Phe45 of the target, a bacterial phosphoribosylglycinamide formyltransferase, offers an aromatic ring amid a largely polar binding site. It lies on a helix with Glu48, Arg49 and Lys52, near a loop of glycines, Gly13 to Gly15. The binder is a 124-residue nanobody, numbered sequentially along its chain. All structures and binding outcomes here are computational predictions, not measured values.

Target sequence: MSKKIRLAVFVSGGGTNLQTIIDACAANEINAEVAFVLSSRKKAFAIERAKKAGINYAVYSPKKYNSSQEFSEAIMAELQKHNIDLVVLAGFMSILSPDFIKKYANRIMNTHPSLLPSFGGKGCYGIRVHQRVLEYGVKCTGATIMFINENVDTGPIILQEAIPVLNDDSAESLQQRVLKLEHNLYKKAIGLFADNRLKIEGRVVKILPKNEGDCNND

Starting nanobody: QVQLQESGGGLVQAGGSLRLSCAASEHTSGIIAMGWFRQAPGKEREFVAAIDWIFGFTYYADSVKGRFTISRDNAKRTQYLQMSSLKPEDTAVYYCAAATSDSNPSEPENLRYWGQGTQVTVSS

Backbone model:
């Protein structure tokens, strides 16, 4: 097995995506380890997940900084201590500076609970995505995993999967079904990155074939 | 919408135990986490415990760690709060609550559904 990549997972909330990633790493489903958890909120439930798993964590509250640039500089200094290969945004609700994004270019992932470019951008977050899906009446929705560039929700798409909108869906039922899809796609995307199977060509991310002879399995 | 119904409250002597139950109605789709809050007379509603409905992960307020255990039975759409080593300061109305988003369930503003409450009284 190639060397595990080191993840920094950024959270602000309940952290079910963090839990999915922790479990996948522990089960060797992906060739990665969660080396650090960063929370923008002291009371984030995700912190308790990190504590129970014995994972290093810290709280960096944007309120304690004069700007997103100062906030991001503090985070960059912290990440340097942990030799981070990939930054994973998992319900992270704070703005990262252009300098942070440049430093970690092509090494920051996020998820969005729709089929981007549909239902993305300003005003489209959390339950509001699913409310707008239902209001518009689309028959398919889904989840998108993407790299982060300087423009929010516009980075190169890694994975995308559709699910049907059901006649009896509420915003809450749809959110739960999409969240489950997000969990599955995120661990797949991180796994592909860890296996060096993602090639970015402009806006297109190509998934490369598995290396022959990389496994001991016959 | 989801209806939550608490049961199991009552009067118990200090050092005793109670088990609270919270059953959700037939429409539980969208629930991500469930939990318990409590409110003593003249005090603010405070977080007690939560359980994530997806992974079964539990979290407790410091004041109840080691004495209270939250659990779930997905087939019955029910969560339970086993309370032991009860103290007079545990006396409160206990509320069952449910979250439908992956936000912090320890913050009452993040809970979408609430039960009517059940009284727990711990005598000295």
């Amino acid at each position: 097995m190639s060397k595990k990549i080191r993840l920094a997972v950024f959270v602000s909330g309940g952290g079910t995506n963090l839990q999915t990633i922790i479990d996948a790493c522990a089960a060797n489903e992906i060739n990665a380890e969660v080396a650090f958890v960063l929370s923008s909120r002291k009371k984030a439930f995700a912190i308790e997940r990190a504590k129970k798993a014995g994972i290093n964590y810290a709280v960096y509250s944007p309120k304690k900084y004069n700007s997103s640039q100062e906030f991001s500089e503090a985070i960059m200094a912290e990440l340097q201590k942990h030799n981070i290969d990939l930054v994973v945004l998992a319900g992270f609700m704070s703005i990262l500076s252009p300098d942070f994004i440049k430093k970690y270019a092509n090494r920051i992932m996020n998820t969005h609970p729709s089929l981007l470019p549909s239902f993305g951008g300003k005003g489209c977050y959390g339950i509001r995505v699913h409310q707008r899906v239902l209001e518009y009446g689309v028959k398919c929705t889904g989840a998108t995993i993407m790299f982060i560039n300087e423009n929010v929700d516009t980075g190169p798409i890694i994975l995308q999967e559709a699910i049907p909108v059901l006649n009896d869906d509420s915003a809450e039922s749809l959110q739960q079904r999409v969240l489950k899809l997000e969990h599955n796609l995120y661990k797949k995307a991180i796994g592909l990155f860890a296996d060096n199977r993602l090639k970015i060509e402009g806006r297109v991310v190509k998934i490369l074939p598995k290396n022959e002879g990389d496994c001991n399995n016959d | 919408q989801v209806q939550l119904q608490e049961s199991g409250g009552g009067l118990v002597q200090a050092g005793g135990s109670l088990r609270l139950s919270c059953a959700a109605s037939e429409h539980t789709s969208g629930i991500i986490a469930m939990g318990w809050f409590r409110q003593a007379p003249g005090k603010e509603r405070e977080f007690v415990a939560a359980i994530d409905w997806i992974f079964g992960f539990t979290y407790y307020a410091d004041s109840v760690k080691g004495r209270f255990t939250i659990s779930r039975d997905n087939a019955k759409r029910t969560q339970y709060l086993q309370m032991s080593s009860l103290k007079p300061e545990d006396t409160a109305v206990y509320y069952c609550a449910a979250a439908t988003s992956d936000s912090n369930p320890s913050e009452p503003e993040n809970l979408r559904y609430w039960g009517q409450g059940t009284q727990v009284t711990v005598s000295s």

At the start, the binder's CDR1 loop meets target Gln176, CDR2 rests against the helices carrying Thr16 and Phe45, and CDR3 reaches the glycine loop and Glu172. Each step substitutes binder residues in the working design, the best one so far.

Step 1. What does p.Asn104Ser do in CDR3?

Result: The variant is superior by the score and becomes the working design. Asn104 hydrogen-bonds to the backbone of target Ser12 and Phe45 and lies against Gly13 and Ala44. Serine keeps the Phe45 bond, packs against that residue and bonds to the Lys43 backbone. The shorter polar side chain may fit more easily here, even though binder Glu107 loses its salt bridge to target Lys43.

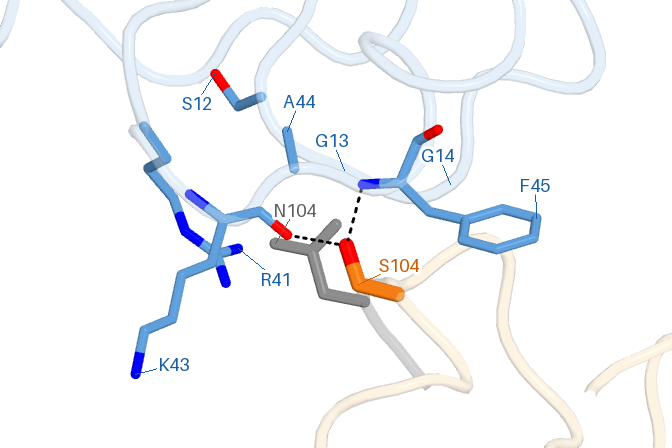
The p.Asn104Ser substitution near target Gly13, Lys43 and Phe45, with the old side chain gray, the new one orange and target residues blue. Dashes in these pictures mark polar contacts in a single prediction; some don't hold up in repeat predictions, and the text doesn't count them.

Step 2. How do p.Ile31Tyr, p.Tyr59Gln and p.Thr100Ile, one in each CDR, fare together?

Result: By the score they are inferior, and the working design stays. Position 31 keeps its backbone hydrogen bond to target Gln176. Gln59 still touches target Phe45 and Glu48 but lacks the tyrosine's hydrogen bond to Glu48, while Ile100 adds target Ile127 to the existing Glu172 contact. No single substitution can be blamed.

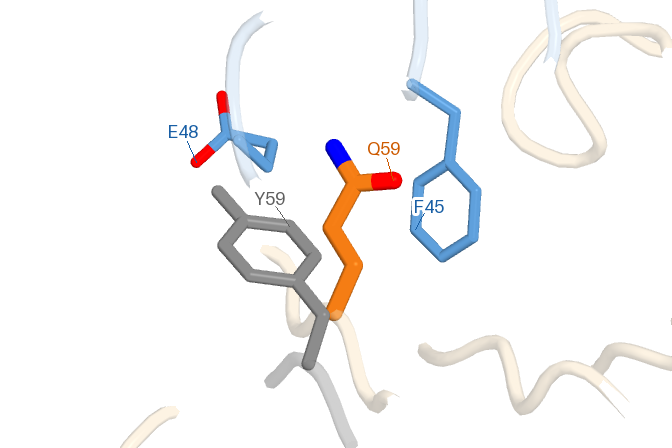
The p.Tyr59Gln substitution beside target Phe45 and Glu48.

Step 3. What happens when CDR1 takes p.Ser29Gln, p.Gly30Leu and p.Ile31His?

Result: This combination is far inferior by the score and is dropped. Ser29 and Gly30 only graze the target, whereas Gln29 and Leu30 both make backbone hydrogen bonds to target Gln176, and the leucine presses against Glu172 and Ser173. Position 31, however, loses its own bond to Gln176. The larger residues may push the loop out of register, though their separate effects are unknown.

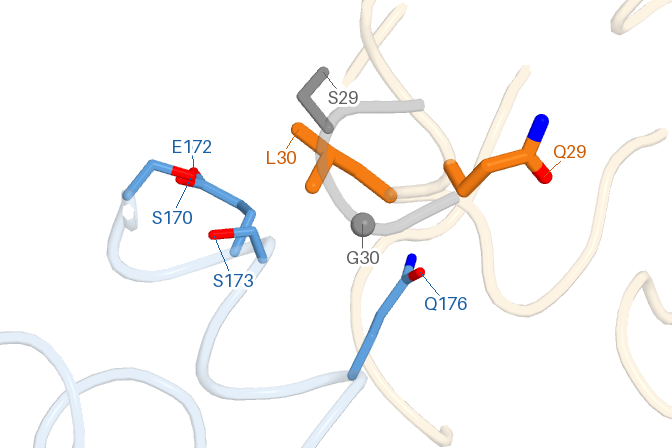
The p.Gly30Leu and p.Ser29Gln substitutions near target Ser170, Glu172, Ser173 and Gln176.

Step 4. How does CDR2 respond to p.Phe55Glu?

Result: The score marks it as far inferior, and Phe55 stays. The phenylalanine ring lies across target Thr16, Gln19, Thr20 and His183. With glutamate, the model cannot place the binder reliably, so there are no new contacts to interpret. Plausibly, a charged side chain is costly to bury on this patch and cannot replace the ring's broad surface.

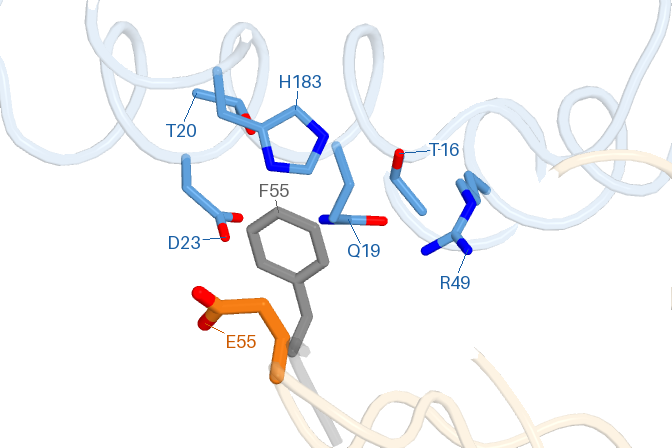
The p.Phe55Glu variant laid onto the earlier design's pose, near target Thr16, Gln19, Thr20 and His183.

Step 5. What comes of p.Thr100Asn in CDR3?

Result: Asparagine is inferior by the score, so threonine remains. Both residues pack against target Glu172, and asparagine also hydrogen-bonds to it. The contacts do not explain the decline, but they show that an extra hydrogen bond need not improve predicted binding.

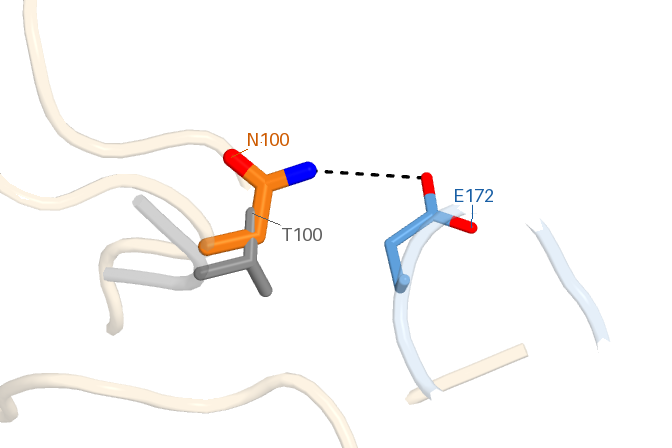
The p.Thr100Asn substitution beside target Glu172.

Step 6. Where does p.Tyr59Met in CDR2 leave the design?

Result: Superior by the score, it is carried forward. Methionine preserves the packing on target Phe45 and Glu48 while giving up the hydrogen bond to Glu48, and binder Ser29 gains one to target Ser170. A flexible, nonpolar side chain may settle better against the Phe45 ring. Since the Glu48 bond is dispensable here, its loss is a doubtful explanation for step 2.

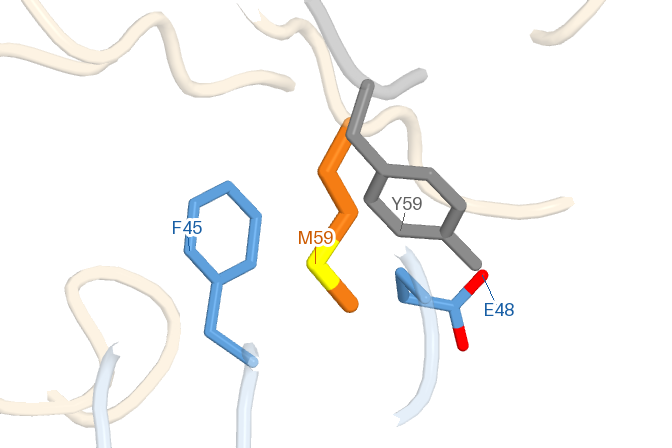
The p.Tyr59Met substitution beside target Phe45 and Glu48.

Step 7. What is the effect of p.Asp52Glu, which lengthens an acidic side chain in CDR2?

Result: The longer acid is inferior by the score and is not kept. Both residues form a salt bridge with target Arg49. Glutamate also leans on target Thr16, while binder Ile54 loses its contact there. The extra methylene may disturb neighboring packing, which suggests that reach matters as well as charge.

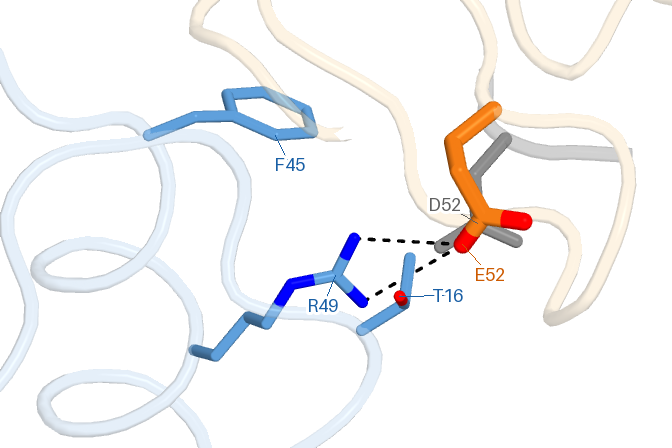
The p.Asp52Glu substitution among target Thr16, Phe45 and Arg49.

Step 8. What follows from p.Ser101Ala in CDR3?

Result: The two designs are about level by the score, and Ser101 is retained. Either residue only brushes target Gln175, so the hydroxyl seems to contribute little at this stage. Binder Ile54 again loses contact with target Thr16, so that loss alone may not account for step 7.

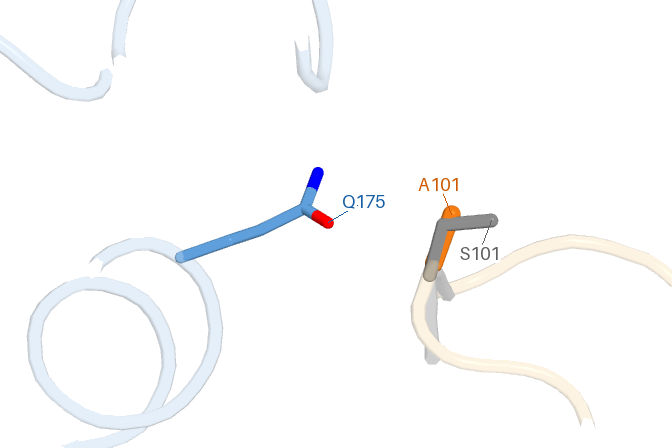
The p.Ser101Ala substitution near target Gln175.

Step 9. How does p.Ser104Leu play out in CDR3?

Result: Leucine is far inferior by the score, and serine stays. Ser104 hydrogen-bonds to the backbone of target Lys43 and Phe45, whereas the leucine variant yields no dependable binding arrangement. Leucine is bulkier and has no polar group to offer those backbone atoms. Together with step 1, this points to a tight, polar niche.

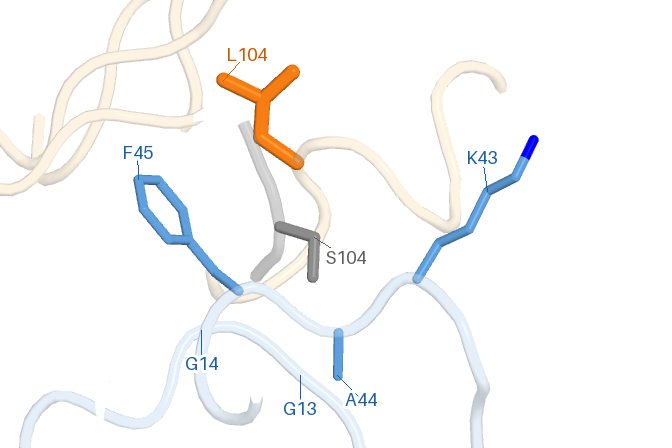
The p.Ser104Leu substitution near target Gly13, Gly14, Lys43, Ala44 and Phe45.

Step 10. What does p.Ile31Lys bring to CDR1?

Result: The score rates it inferior, leaving Ile31 in place. The hydrogen bond to target Gln176 survives, as it uses the binder's backbone, but binder Ile32 shifts its packing from target Gln176 to Leu179. The lysine finds no charged partner, and isoleucine may simply support the loop's shape better.

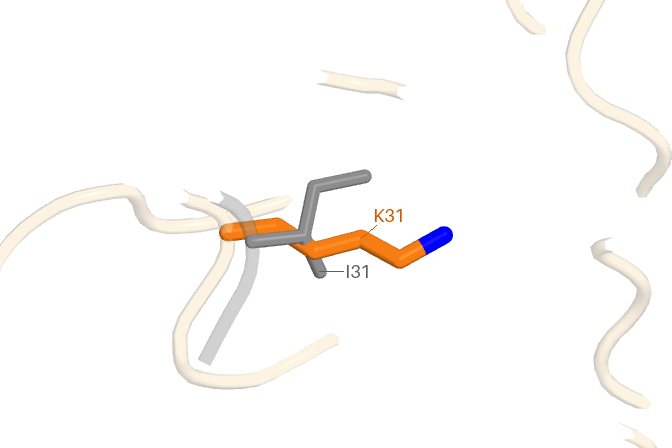
The p.Ile31Lys substitution, with no target residue near enough to be drawn.

Step 11. How does the design take p.Ser103Ile in CDR3?

Result: It is inferior by the score and is set aside. Serine and isoleucine alike make only glancing contact with target Gly13 and Gly14. Elsewhere, binder Ile32 gains packing on target Leu179, and binder Glu107 a salt bridge to target Arg41. These gains leave the decline unexplained, although a glycine loop offers little for a branched, nonpolar side chain to nestle into.

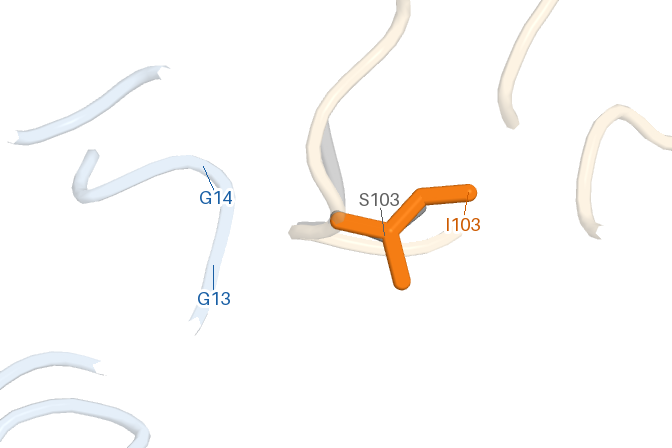
The p.Ser103Ile substitution near target Gly13 and Gly14.

Step 12. What do p.Ser29Pro in CDR1 and p.Gly56Asp and p.Phe57Ala in CDR2 do as a set?

Result: The set is superior by the score, and all three enter the working design. Pro29 gives up the hydrogen bond to target Ser170, and position 56 has no lasting target contact before or after. Phe57 spans target Phe45, Glu48, Arg49 and Lys52, while alanine touches only Phe45. Binder Glu107 gains a salt bridge to target Arg41, but it also did so in the inferior step 11. Proline may stiffen CDR1, or alanine may let CDR2 sit closer; no variant separates these possibilities.

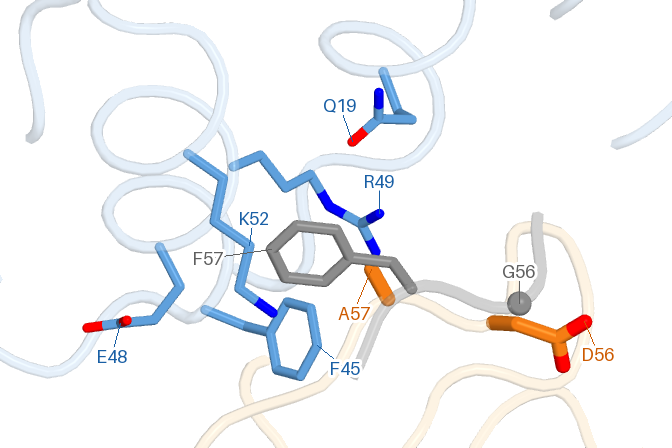
The p.Phe57Ala and p.Gly56Asp substitutions near target Phe45, Glu48, Arg49 and Lys52.

Step 13. What changes with p.Gly30His in CDR1?

Result: Histidine proves inferior by the score, so glycine is kept. Where glycine hardly meets the target, histidine packs on Glu172 and Ser173 and hydrogen-bonds to Gln176. In exchange, binder Ile31 and Ile32 lose their hold on target Gln176, and binder Phe55 leaves target Thr20. As in step 3, bulk at position 30 appears to displace its neighbors' contacts.

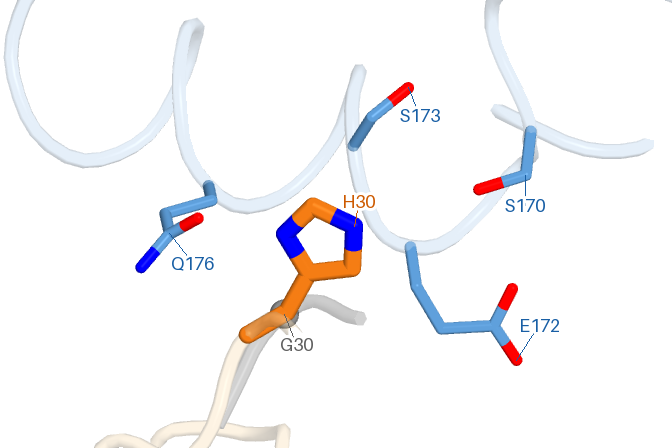
The p.Gly30His substitution near target Ser170, Glu172, Ser173 and Gln176.

Step 14. How do p.Pro29Tyr in CDR1 and p.Phe55Trp and p.Thr58Ala in CDR2 perform together?

Result: The variant is inferior by the score and is not adopted. Tyr29 only skims target Gln176. Trp55 keeps target Thr16 and Gln19 but trades Thr20 for a hydrogen bond to Asp23, and Ala58 loses the threonine's hydrogen bonds to target Lys52. Binder Asp52 and Met59 gain packing, while binder Ile31 and Ile32 release target Gln176 and binder Thr100 releases target Glu172. The binder seems to shift, but the cause cannot be pinned on one substitution.

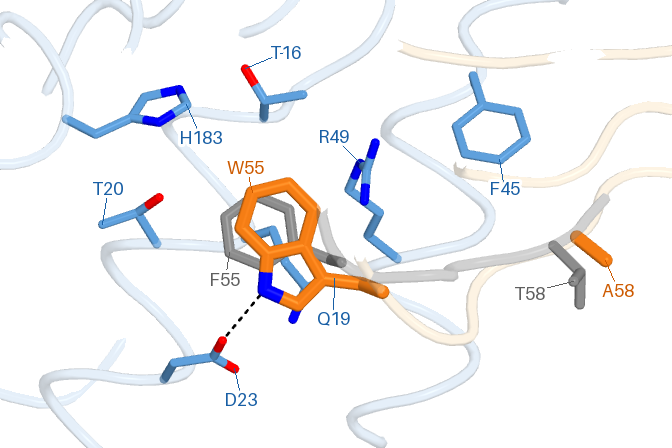
The p.Phe55Trp and p.Thr58Ala substitutions near target Thr16, Gln19, Thr20, Asp23 and Phe45.

The best design overall comes from step 12 and carries p.Ser29Pro, p.Gly56Asp, p.Phe57Ala, p.Tyr59Met and p.Asn104Ser. By the score it is far superior to the start, and its interface is predicted with confidence.

Final nanobody: QVQLQESGGGLVQAGGSLRLSCAASEHTPGIIAMGWFRQAPGKEREFVAAIDWIFDATMYADSVKGRFTISRDNAKRTQYLQMSSLKPEDTAVYYCAAATSDSSPSEPENLRYWGQGTQVTVSS

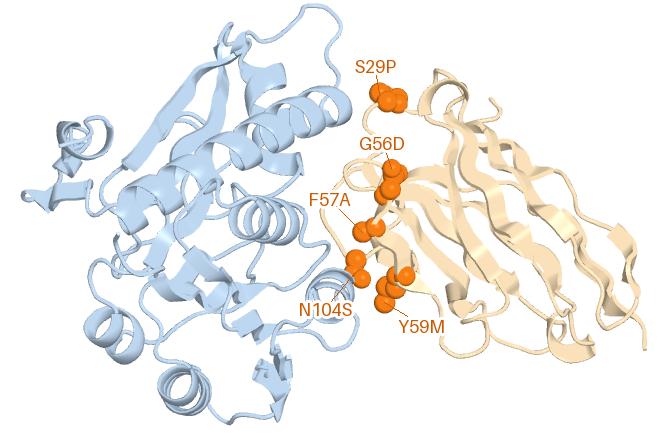
The whole final complex, with the target pale blue, the binder pale orange and side chains that differ from the start as orange spheres.

For this target, the predictions favor phenylalanine at binder position 55 over target Thr16, Gln19 and Thr20, a short acid at 52 facing target Arg49, and flexible, nonpolar methionine at 59 against target Phe45 and Glu48. In CDR3 they favor small, polar serine at 104 for the backbone of target Lys43 and Phe45, with Thr100 and Ser103 retained. In CDR1, Gly30 and Ile31 seem to preserve the hold on target Gln176.

Binder Asp102 also bonds to target Gly14, Gly15 and Thr16, and binder Glu107 and Arg112 pair with target Arg41 and Glu172, though none of these binder residues is varied. Binder Thr58, which bonds to target Lys52, and Pro29, Asp56 and Ala57 are tested only in combination.

The predictions argue against an acid at binder position 55, a longer acid at 52, lysine at 31, and bulk at 30, 103 or 104. Added contacts are no guarantee of better predicted binding, especially when they displace existing ones.